Q: The target is a DNA-binding helix-turn-helix protein from Oscillospiraceae: MGTEKSTLAIEIGRRIAERRKQLGLTQAQAAEKAGLTQQFFASVETGAKNIRAESIIKVSRALNISADFLLTGIVTDLDRHQVMKMLEPLDERQFLEIQNIIRDILKFGGCPPEI

The starting nanobody, numbered sequentially, is: EVQLLESGGGLVQPGGSLRLSCAASGRGLSSLTMAWFRQAPGKERELVSEIRPGGRIFYADSVKGRFTISRDNSKNTLYLQMNSLKPEDTAVYYCNAQRVLFYYVFSYWGQGTLVTVSS

A: All structures and binding changes here come from a model's predictions, not from measurements.

Q: Would F to D at position 58, V to F at 105 and F to Y at 106 disrupt binding?

A: Yes, predicted binding weakens. Originally, the binder's F58 rests against target E32 and K33, V105 against target Q22 and L23, and F106 against target I105. The candidate cannot be placed reliably, so the cause is unclear.

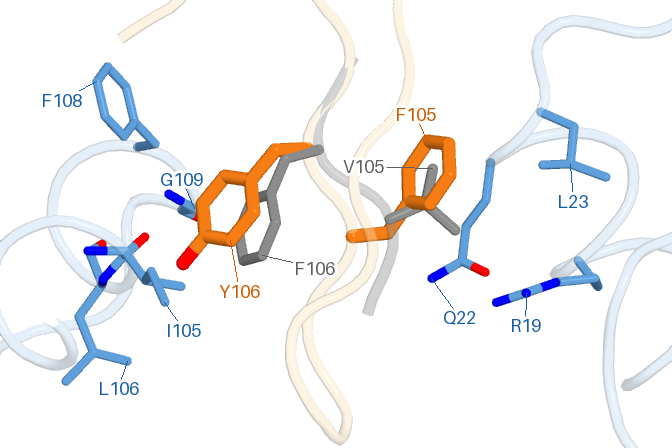
Mutations at 105 and 106 overlaid on the earlier pose near target Q22, L23 and I105, with old side chains gray, new ones orange and target residues blue. Throughout, dashed lines are the polar contacts of just the one model drawn; only those that persist from model to model count as bonds in the text.

Q: Do R to N at position 52, Y to M at 103 and V to K at 105 make a stronger partner?

A: No, a weaker one is predicted, with no dependable pose. In the starting design, still the baseline, R52 hydrogen-bonds to the backbone of target R61 and A62, while Y103 lies against target I65, F69 and V75. No single mutation can be blamed.

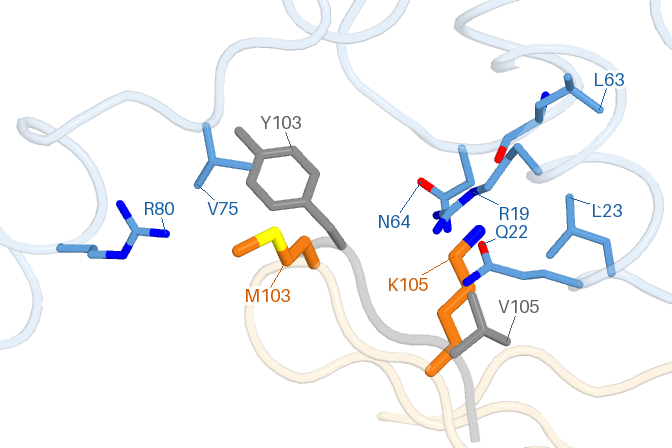
Mutations at 103 and 105 overlaid on the earlier pose near target Q22, L23 and V75.

Q: Do R to F at position 56, Y to F at 103 and F to E at 106 push affinity up or down?

A: Neither, the prediction suggests. A possible repulsion between binder R56 and target R61 disappears, but so does position 106's packing. F103 keeps target V75 while losing the hydrogen bond to D79. The baseline stays.

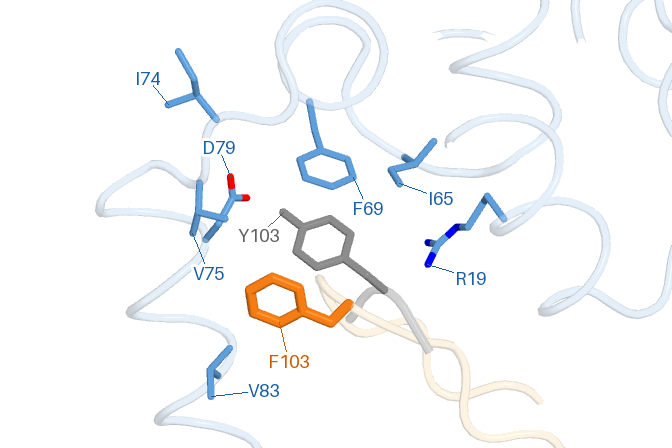
Y to F at position 103, near target F69, V75 and D79.

Q: How do F to I at position 102, Y to F at 103 and F to Y at 106 change binding?

A: They leave predicted binding about as it is. The binder shifts, and the backbones of I102 and F103 hydrogen-bond to target R19 and Q22, but earlier packing against target V83 and I65 goes. None is kept.

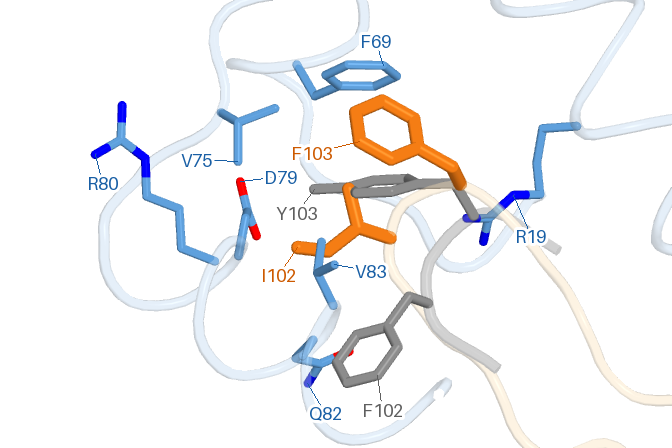
Mutations at 102 and 103, near target R19, F69, D79 and V83.

Q: Would F to Y at position 58 disrupt binding?

A: No, modelled binding looks undisturbed. The ring loses target E32 but still leans on K33, and the added hydroxyl finds no partner. F58 stays.

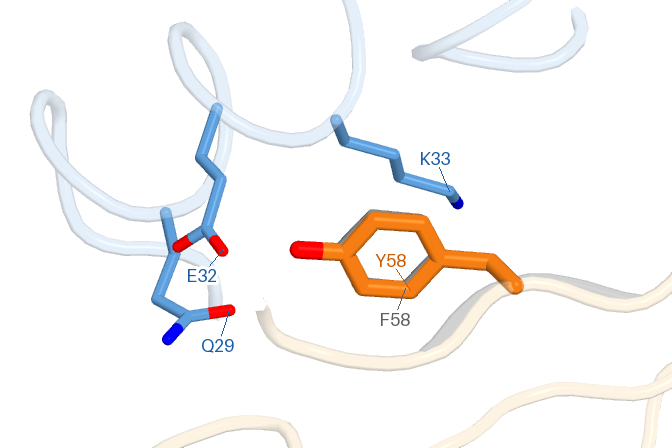
F to Y at position 58, near target E32 and K33.

Q: Do Q to F at position 98, R to I at 99 and L to V at 101 give the target a stronger partner?

A: No, an equivalent one is predicted. In a shifted pose, F98 trades a hydrogen bond to target L23's backbone for packing, I99 reaches target M86, and V101 only grazes target V83. The baseline is unchanged.

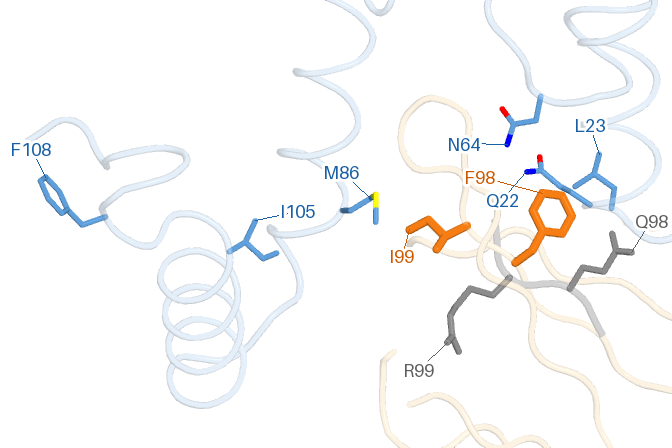
Mutations at 98 and 99, near target L23 and M86.

Q: Which way does affinity move with V to I at position 100 and F to D at both 102 and 106?

A: Up, by a large predicted margin, making this the new baseline. The binder repositions, with I100 against target L23 and N64. D102 hydrogen-bonds to target S66 and, through its own backbone, R19, while D106 has no lasting contact. A small hydrogen-bond acceptor may suit 102 better than a ring, though all three mutations share the result.

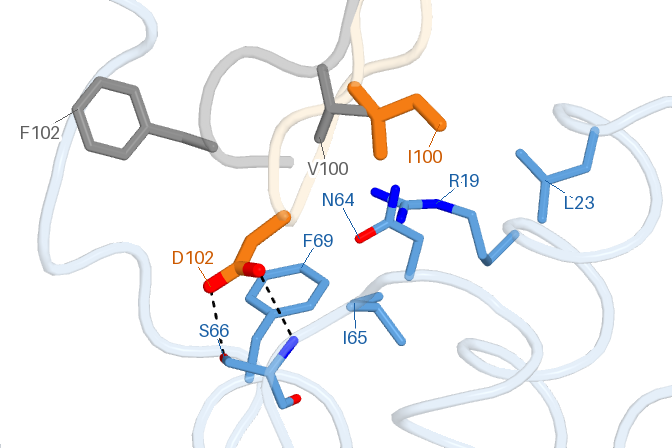
Mutations at 100 and 102, near target R19, L23, N64 and S66.

Q: What does D to T at position 102 do to binding?

A: It sharply erodes predicted binding, leaving no trustworthy pose. This lone change shows that the aspartate matters. Threonine is branched and neutral, and probably cannot reproduce its fit among target R19, S66 and F69.

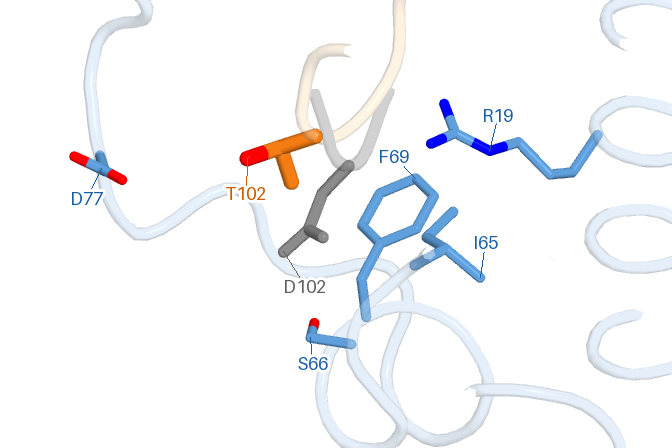
D to T at position 102, near target R19, S66 and F69.

Q: Would R to P at position 52, D to N at 102 and Y to K at 104 disrupt binding?

A: Yes, computed binding drops. P52 loses the hydrogen bonds to target R61 and A62. N102 keeps those to target R19 and S66 but sheds its packing, and K104 only brushes the target. Their separate costs are unknown.

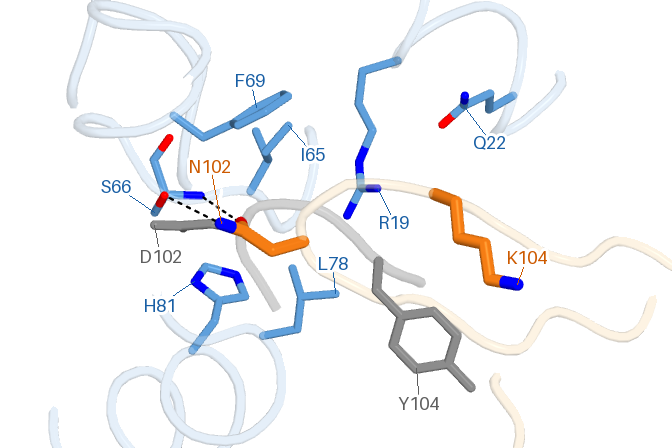
Mutations at 102 and 104, near target R19, Q22 and S66.

Q: Do F to I at position 58, D to F at 102 and Y to L at 104 make a stronger partner than the baseline?

A: No, a far weaker one is predicted, and its placement is uncertain. Phenylalanine cannot supply aspartate's side-chain hydrogen bonds, a plausible cause, although removing the binder's ring beside target K33 may contribute.

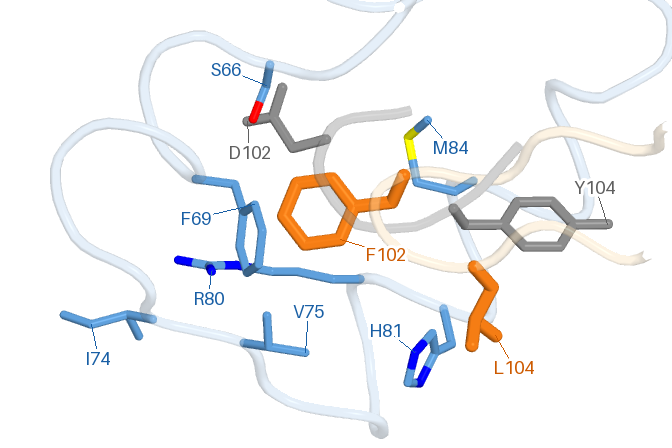
Mutations at 102 and 104, near target S66, F69 and H81.

Q: Do R to N at position 56, D to F at 102 and Y to P at 104 raise or lower affinity?

A: They lower expected affinity greatly, again without a reliable pose. The baseline's R56 and Y104 hardly engage the target, which points toward the loss of D102, though proline could also distort the CDR3 loop.

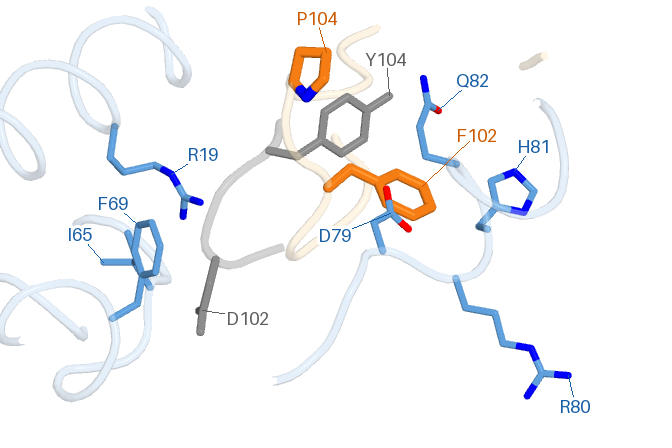
Mutations at 102 and 104 overlaid on the earlier pose near target R19, F69 and H81.

Q: Briefly, how does L to F at position 101 change binding?

A: It boosts predicted binding and joins the baseline. F101 keeps its backbone hydrogen bond to target R19, and the larger ring reaches H81 and M84 on a target helix, probably explaining the gain. Elsewhere, binder R27 meets target F95 and binder T33 bonds to target N64, while some contact with target L23 is lost.

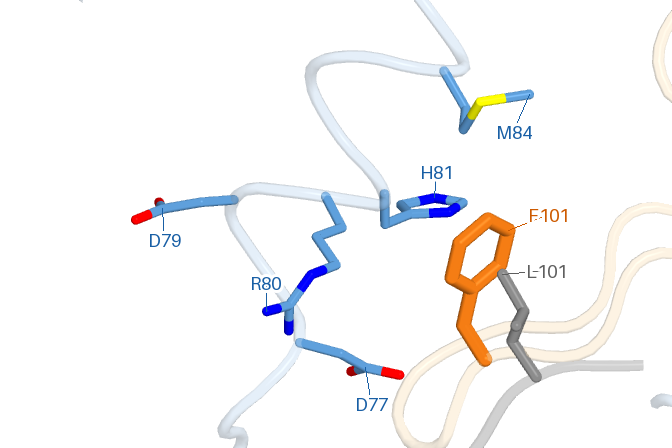
L to F at position 101, near target H81 and M84.

Q: Would R to H at position 52 disrupt binding?

A: Yes, modelled binding suffers. Histidine hydrogen-bonds to target N64 but misses the backbone of R61 and A62, which the longer arginine reaches. Binder T33 also loses its bond to target N64.

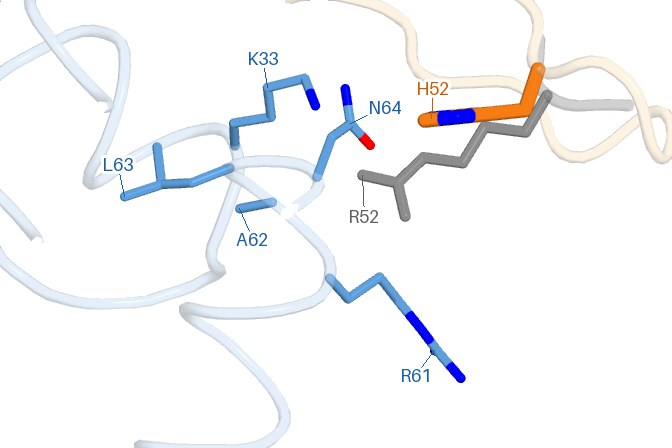
R to H at position 52, near target R61, A62 and N64.

Q: Do I to P at position 100, F to L at 101 and D to F at 102 yield a stronger partner?

A: No, a much weaker one in the prediction. The pose moves, P100 scarcely meets the target, and L101 holds no stable contact. F102 settles on target V83 without aspartate's hydrogen bonds.

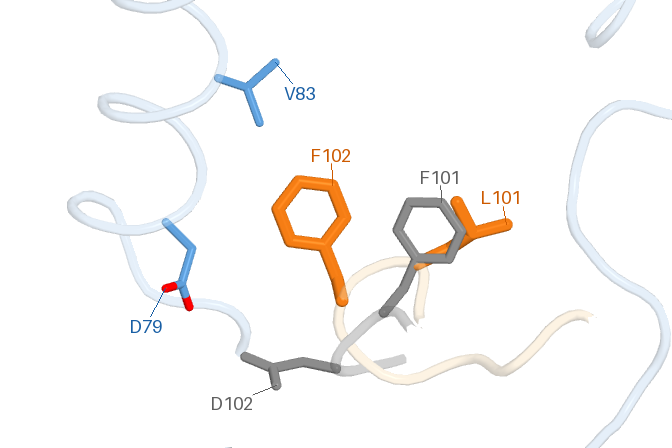
Mutations at 101 and 102, near target D79 and V83.

Q: Does R to Q at position 52 send affinity up or down?

A: Down, as modelled. Like histidine, glutamine bonds to target N64 but gives up R61 and A62, and binder T33's bond disappears. Removing a positive charge near target K33 apparently does not compensate.

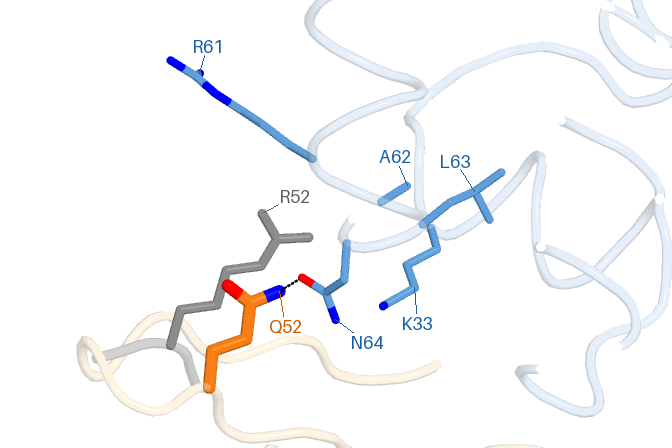
R to Q at position 52, near target K33, R61, A62 and N64.

Q: How does Y to K at position 103 affect binding?

A: It strengthens predicted binding and is carried forward. Lysine still lies against target F69 and V75, presumably using its hydrocarbon stem, and its backbone bonds to target Q22. Binder D102 switches its hydrogen bonds from target S66 to T76, so the benefit may come from the loop resettling rather than from the charge.

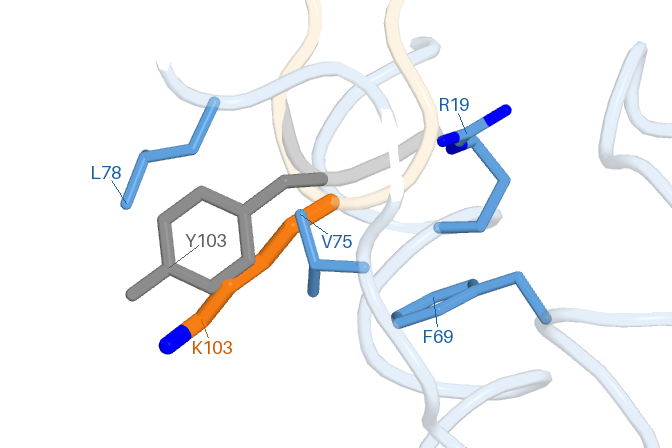
Y to K at position 103, near target F69, V75 and L78.

Q: Would R to N at position 52 disrupt binding?

A: No, predicted binding looks about the same, and R52 stays. Asparagine makes no persistent contact, and binder T33 loses target N64. The contacts do not explain why this is tolerated when histidine and glutamine hurt the previous baseline.

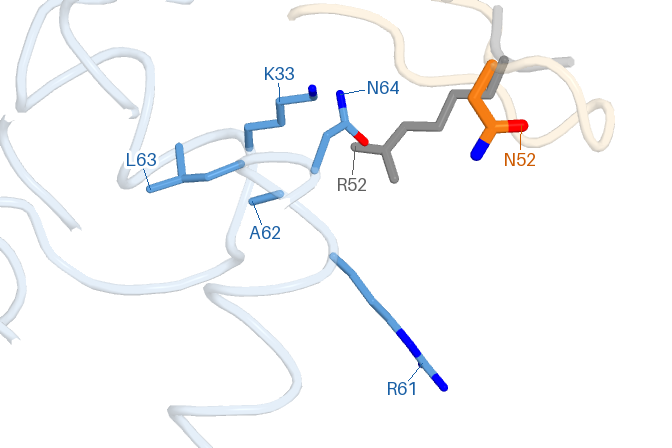
R to N at position 52, near target R61, A62 and N64.

Q: Which design comes out best overall?

A: The one carrying I100, F101, D102, K103 and D106, predicted to bind far better than the start, with a confidently modelled interface: EVQLLESGGGLVQPGGSLRLSCAASGRGLSSLTMAWFRQAPGKERELVSEIRPGGRIFYADSVKGRFTISRDNSKNTLYLQMNSLKPEDTAVYYCNAQRIFDKYVDSYWGQGTLVTVSS

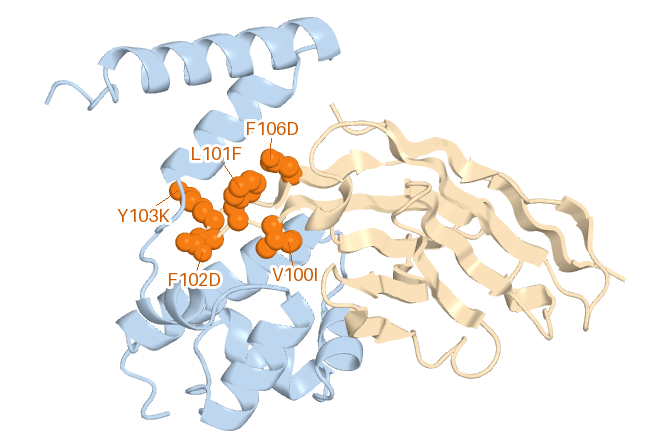
The final complex, with the target pale blue, the binder pale orange and side chains that differ from the start as orange spheres.

Q: What does this target want from a binder?

A: The predictions favor a CDR3 loop whose backbone bonds to target R19 and Q22. They prefer an aromatic ring at 101 against target H81 and M84, aspartate at 102 bonding to target S66 or T76, and lysine at 103 across target F69 and V75. Isoleucine at 100 beside target N64 and aspartate at 106, finally salt-bridged to target K85, fit too, though neither is tested alone.

Outside that loop, the favored design keeps hydrophobic F37 and L47 on target L25, and acidic E50 and a ring at 58 by target K33. Arginine is the best-supported choice at 52, though asparagine matches it in the final design. The predictions argue against histidine or glutamine there and, above all, against replacing D102, since every candidate that does so fares worse.